The target is the RQC P-site tRNA stabilizing factor from Aquificota, or possibly one domain of it.

Target sequence: MRLDKFLKISRLLKRRTLAAQACKLRAVKVNGLEARASKQVKEGDTLELDMASVYLKVKVERVPQGPVRRKDAHTLYSLLEERKKDWREESWE

Starting minibinder sequence: EESSSSEEDEKLERQLQQAVLLYLYLNDNDDDEGSREALREVERRIRRLIRRVEERGLAQYERFREPIDLFEDAVSD

Backbone model:
């Protein structure tokens, strides 16, 4: 499954276009390496989302064949790390 | 002391990427007045960062052009 599709169906990001944009902005890593939106995601992969408002690190638990119900989206991954960021306090210079 | 131009370019690249990413994320949340205020603040910041990228002659490099293009697409109606 493509990385951008996985990010959307897992509800780690709301929209597939946002997921693709995050990849273009090098905010997403697969197993420690920056990844393109087309990268194939596999069970056991570690994903890092370095978003301006939050950092997430997750382990891919399963890759479904198609769409999943919203209530089941959290079963696709396990949360390894989460750090909230205060972008208003970050240096912008 | 002065950092090398490479280190300053990398910092500017990350600032731009993070600012554009924040803009895209906030723009995807269409809920309240707080989000609109935040969008205007981030937009002003991005335009300042773009100016710095252009002043440094960096706008032709892919790592800078991609975030700039994504931002400009997002603000166009």
């Amino acid at each position: 499954m493509r990385l951008d599709k996985f990010l959307k169906i897992s509800r780690l990001l709301k929209r597939r276009t946002l997921a693709a944009q995050a990849c273009k902005l090098r905010a997403v890593k697969v197993n420690g390496l920056e990844a393109r939106a087309s990268k194939q995601v596999k069970e056991g992969d570690t994903l890092e989302l370095d978003m301006a408002s939050v950092y997430l690190k997750v382990k891919v638990e399963r890759v479904p064949q198609g769409p999943v119900r919203r209530k089941d989206a959290h079963t696709l991954y396990s949360l390894l790390e989460e750090r909230k960021k205060d972008w208003r306090e970050e240096s912008w210079e | 002391e002065e950092s090398s131009s490479s280190e300053e370019d990398e910092k500017l690249e990350r600032q731009l990427q993070q600012a554009v990413l924040l803009y895209l994320y906030l723009n995807d949340n269409d809920d309240d007045e707080g989000s609109r205020e935040a969008l205007r603040e981030v937009e002003r910041r991005i335009r300042r960062l773009i100016r710095r990228v252009e002043e440094r002659g960096l706008a032709q490099y892919e790592r800078f052009r991609e975030p700039i293009d994504l931002f400009e697409d997002a603000v166009s109606d």

All structures and binding outcomes here are computed predictions, and none has been tested by experiment.

## Mutant 1: L22Y

The predicted effect of L22Y is negligible, and the parent sequence is kept. In the binder's first helix, L22 lies against target A52, W87 and W92. Tyrosine retains A52 and W87 but loses W92, and binder A19 and A38 slip away from the tryptophans. An aromatic ring seems an acceptable substitute for leucine on this nonpolar surface, though it brings no advantage.

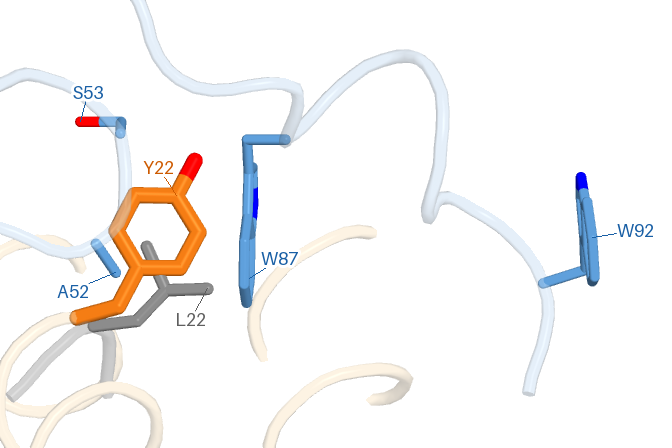
L22Y beside target A52, S53, W87 and W92, with the old side chain gray, the new one orange and target residues blue. Dashes in these pictures mark polar contacts in a single prediction; the description keeps to bonds found in a majority of the models.

## Mutant 2: A38L and L70E

Against the parent sequence, A38L with L70E likely loses on binding, and both are discarded. Binder A38, in helix 2, touches target W87, while L70, in helix 3, rests against target Q21 and L25. The mutant cannot be placed reliably on the target, so its contacts are unknown. Either added bulk beside the tryptophan or a charge beside the leucine could be responsible.

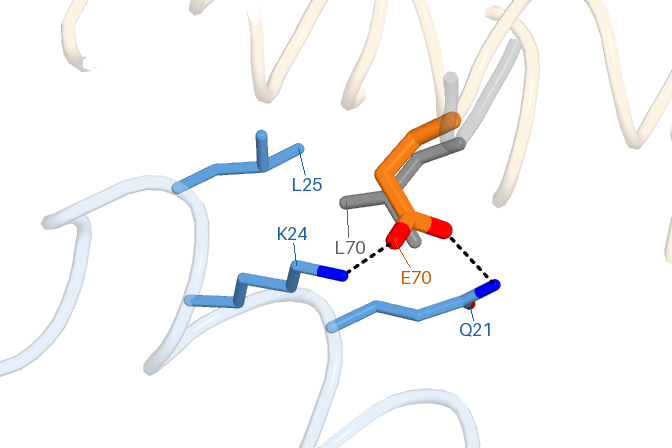
L70E with target Q21, K24 and L25.

## Mutant 3: P67G

P67G amounts to a neutral change in predicted binding and is not adopted. The ring of P67, in binder helix 3, meets target L25, which glycine hardly reaches. Binder A19 also loses touch with target W92. The proline contact therefore appears dispensable, perhaps because binder L21 and L70 also cover L25.

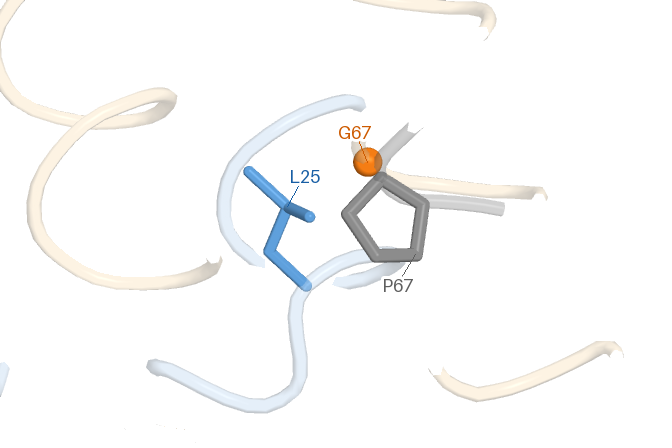
P67G with target L25.

## Mutant 4: Q18R and D28V

Incorporating Q18R and D28V is predicted to raise affinity, and this mutant becomes the parent sequence. Both positions lie in binder helix 1. Q18 only grazes the target, whereas the longer, positive arginine forms a salt bridge with target D50, despite the like charge of target K85 nearby.

At position 28, aspartate contacts target L18 and forms a salt bridge with target R15. Valine gives these up and sits against K14 and R15, whose long hydrocarbon stems can suit a nonpolar neighbor. Binder R45 also loses its hydrogen bond to the backbone of target W92. The gain cannot be assigned to either mutation alone.

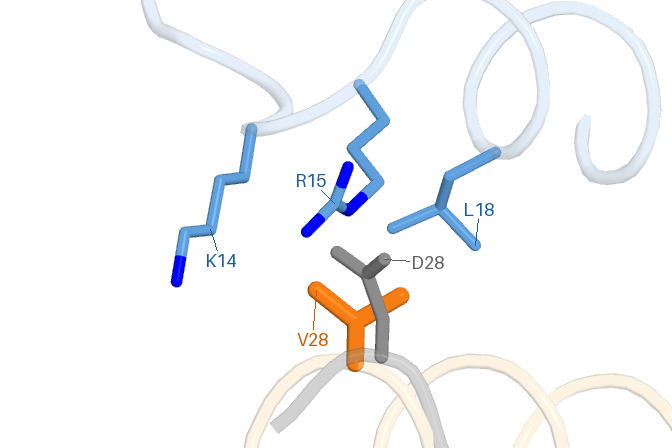
D28V with target K14, R15 and L18.

## Mutant 5: Y25R

When the binder is modified by Y25R, its predicted affinity falls sharply, so tyrosine stays. Y25, in helix 1, only brushes target L18 and S53. Arginine looks more engaged, lying against target L18 and M51 and forming a hydrogen bond with S53, although binder L22 loses target A52. These contacts do not readily explain so large a drop. One possibility is that a positive charge is costly among these nonpolar side chains.

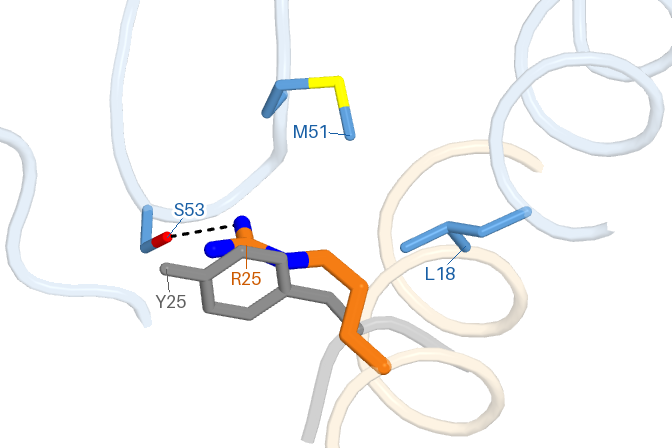
Y25R with target L18, M51 and S53.

## Mutant 6: A38F

The A38F mutant is expected to bind more loosely than the parent sequence and is set aside. Alanine touches target W87, and phenylalanine reaches both W87 and R88. However, binder V42 loses W87 and binder A19 loses target W92. The ring may disturb the fit of the surrounding helices, a reading consistent with the earlier mutant containing A38L.

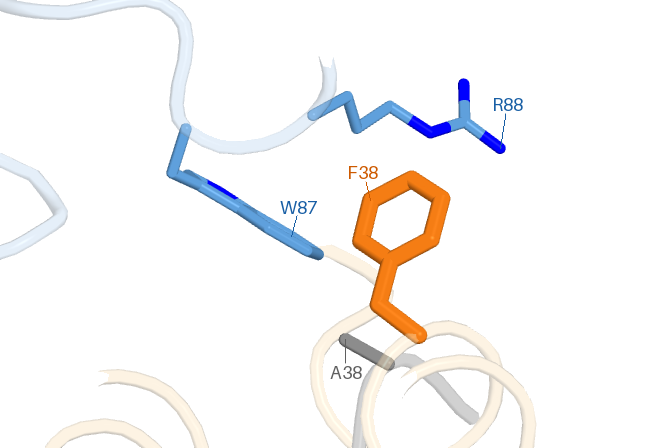
A38F with target W87 and R88.

## Mutant 7: R45I

R45I is scored as beneficial to predicted binding and joins the parent sequence. R45, in binder helix 2, lies against target W92 but has already lost its hydrogen bond there. Isoleucine keeps the contact with a compact, uncharged side chain, probably a better partner for the indole ring in this setting. Nearby, binder Q15 gains contact with W92 and a hydrogen bond to the backbone of target S91, and binder R18 reaches target A52.

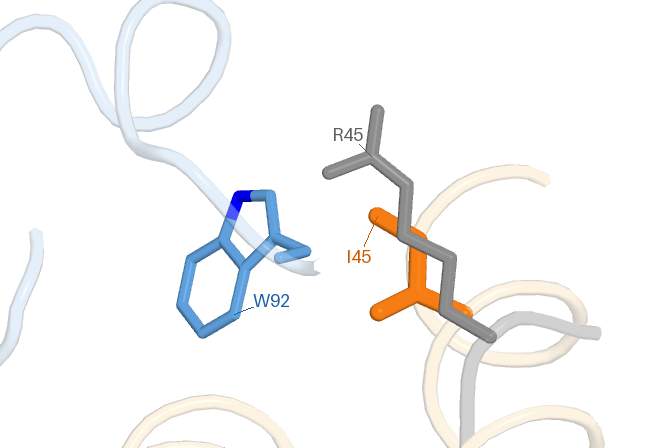
R45I with target W92.

## Mutant 8: L22E and A38E

Compared with the parent sequence, L22E with A38E likely loses heavily on binding, and neither is retained. Both original side chains touch target W87. E22 still does so and adds target A52, while E38 trades W87 for a salt bridge with target R88. Binder R18 loses its contacts with target A52 and W92. Stripping water from carboxylates near a tryptophan may cost more than the salt bridge returns, although the two mutations cannot be separated.

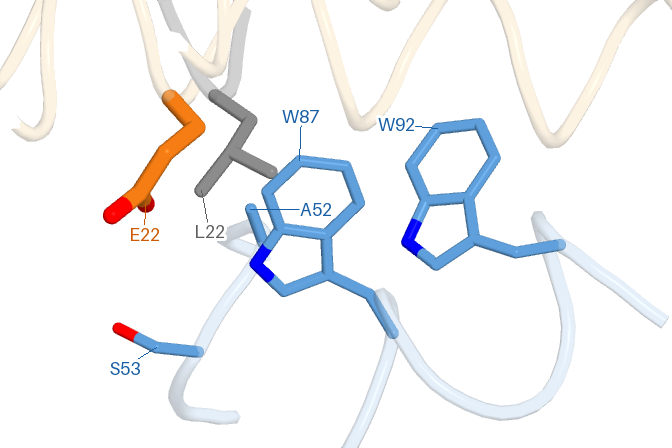
L22E with target A52, S53, W87 and W92.

## Mutant 9: R18Y and L70E

R18Y with L70E is a major setback in predicted binding, and the parent sequence stands. Binder R18 by now forms salt bridges with target D50 and E90. Tyrosine preserves its contacts with A52 and W92 but cannot replace the charge. At binder position 70, glutamate exchanges the nonpolar contact with target L25 for a hydrogen bond to Q21 and a salt bridge with K24. Either loss could matter, and both mutants containing L70E fare poorly, but neither isolates it.

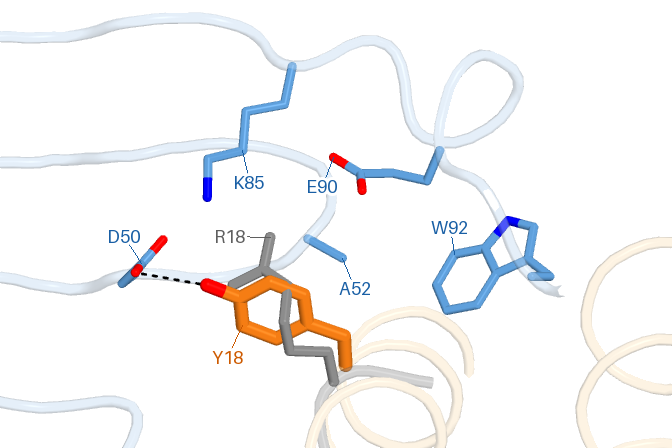
R18Y with target D50, A52, K85, E90 and W92.

## Mutant 10: V28D and R48K

Introducing V28D and R48K is expected to reduce affinity greatly, so both are dropped. Binder V28 lies against target K14, R15 and L18. Aspartate restores the salt bridge with R15 and adds a hydrogen bond from its backbone to K14. In binder helix 2, R48 pairs with target E93, whereas lysine finds no lasting partner. Binder R18 also loses its salt bridge with target D50. The result fits a preference for valine at position 28, but R48K may contribute.

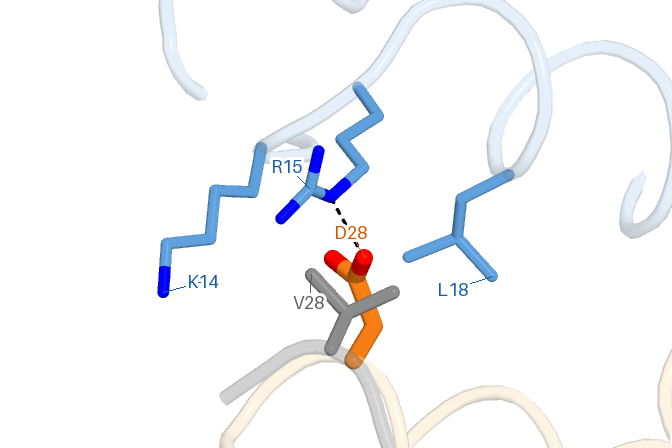
V28D with target K14, R15 and L18.

## Mutant 11: A19S

With A19S, the binder's predicted affinity drops steeply, and alanine is kept. The methyl group of A19, in helix 1, meets target W92, which serine scarcely touches. That contact disappeared harmlessly in mutants 1 and 3, so its loss alone is an unlikely explanation. Here binder Q15 also loses target S91 and W92, and binder R18 loses target D50. A polar hydroxyl, together with serine's weaker preference for helices, may unsettle this whole patch.

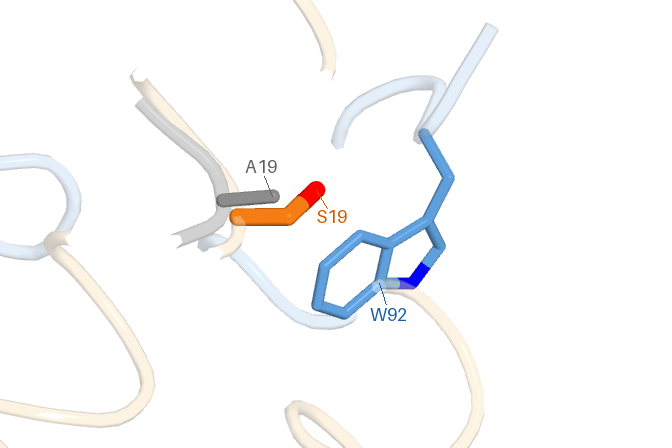
A19S with target W92.

## Mutant 12: L21V

The L21V mutant is modelled as a tighter binder than the parent sequence and replaces it. In binder helix 1, L21 sits against target A22, L25 and M51. Valine keeps these neighbors and adds A27. Binder L22 now reaches target S53 and binder Y25 settles against target L13 and M51, although binder A38 leaves target W87. The shorter side chain plausibly lets the helix seat more closely.

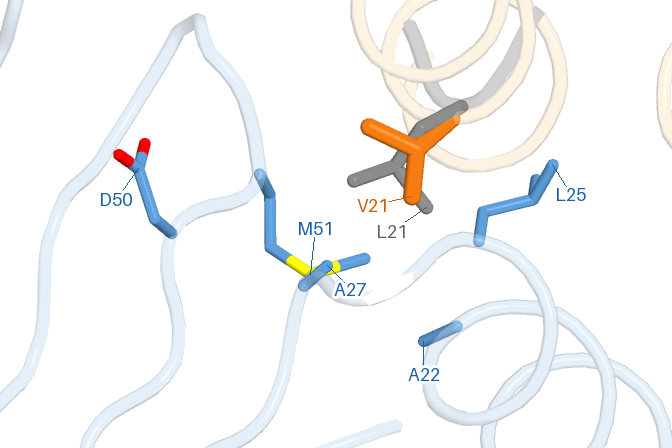
L21V with target A22, L25, A27, D50 and M51.

## Mutant 13: K11E and L24Y

K11E with L24Y is judged strongly detrimental to predicted binding and is not carried forward. Both positions are in binder helix 1. K11 only skims target E93, and glutamate makes no stable contact. Y24 meets target Q21, as leucine does, but binder N29 loses its side-on contact with target K14 and binder E66 loses target K24. Crowding by the ring or repulsion between E11 and E93 is conceivable, but the contacts do not account for the size of the effect.

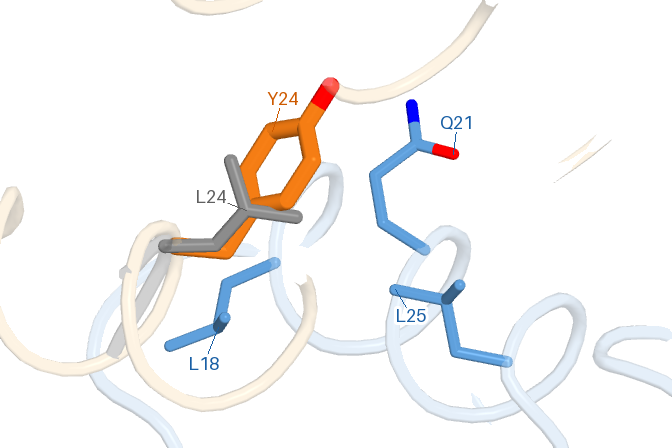
L24Y with target L18, Q21 and L25.

## Mutant 14: R52Q

Against the parent sequence, R52Q likely ties on binding, and arginine remains. R52, in binder helix 2, lies at the fringe of target W92 and E93, and glutamine holds on to neither. The salt bridge between binder R48 and target E93 also disappears. This pairing at the end of the target chain seems to contribute little, which casts further suspicion on V28D in mutant 10.

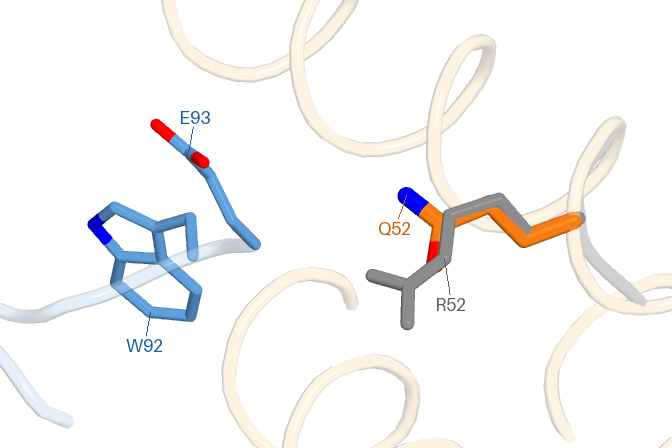
R52Q with target W92 and E93.

## Mutant 15: K11R

K11R proves neutral in the prediction and leaves the parent sequence as it is. Binder K11 makes only glancing contact with target E93, and arginine has no persistent partner. Binder R48 again loses E93 without apparent cost. Either positive side chain seems acceptable at this peripheral position.

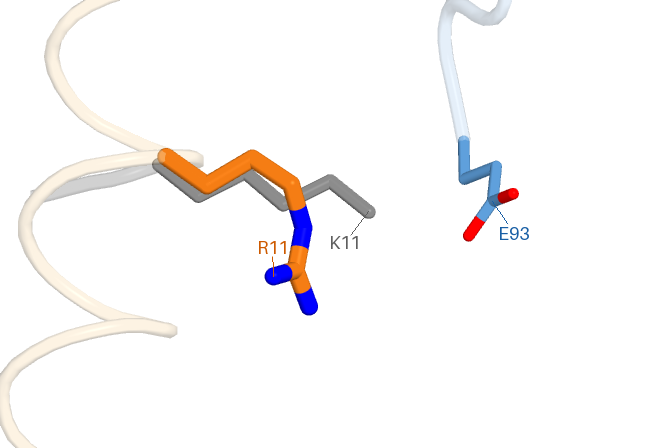
K11R with target E93.

## Mutant 16: L39A

Incorporating L39A is not expected to alter affinity appreciably, and leucine is retained. Neither side chain at this position in binder helix 2 engages the target consistently. Elsewhere, binder N29 gains a hydrogen bond to the backbone of target L12 and contact with L13, while binder V28 loses target K14. These shifts appear to have little net effect.

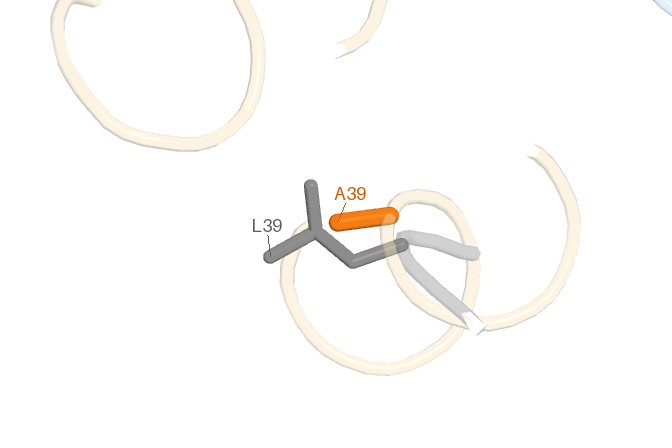
L39A, with no target residue close enough to be drawn.

## What the predictions favor

The best design is mutant 12, which combines Q18R, L21V, D28V and R45I. It is predicted to bind far better than the starting minibinder, with a confidently modelled interface.

Final sequence: EESSSSEEDEKLERQLQRAVVLYLYLNVNDDDEGSREALREVERIIRRLIRRVEERGLAQYERFREPIDLFEDAVSD

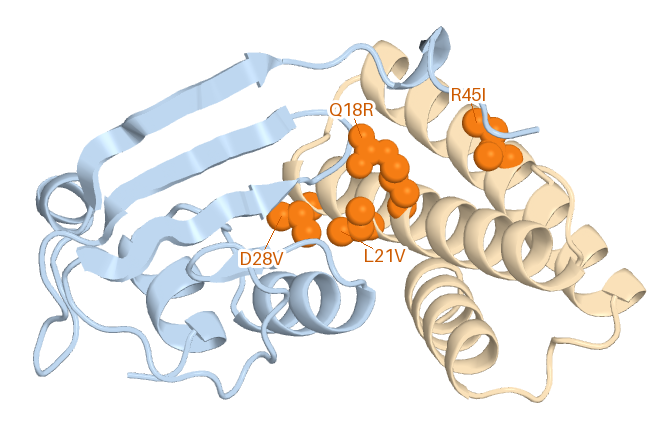
The final complex, with the target pale blue, the binder pale orange and side chains that differ from the start as orange spheres.

Binder helix 1 carries most of the interface. The predictions favor a compact nonpolar side chain at position 21, where valine fits among target A22, L25, A27 and M51, and tyrosine over arginine at position 25, beside target L13, M51 and V54. Around target W87 and W92, they favor alanine at binder positions 19 and 38, leucine or tyrosine at 22, and isoleucine at 45.

Arginine at binder position 18 complements target D50 and E90, valine at 28 lies along target K14, R15 and L18, and leucine at 70 covers target L25. These preferences are less certain because they come from paired mutations. Binder positions 11, 39, 52 and 67 tolerate the single substitutions tried.

The predictions argue against bulk at binder position 38, serine at 19 and arginine at 25. More tentatively, they disfavor tyrosine at 24 and acidic side chains at 22, 28, 38 and 70. Several mutants gain a salt bridge or hydrogen bond and still lose predicted affinity, so the models favor a close nonpolar fit, with charge placed where it meets the target's acidic residues without displacing that fit.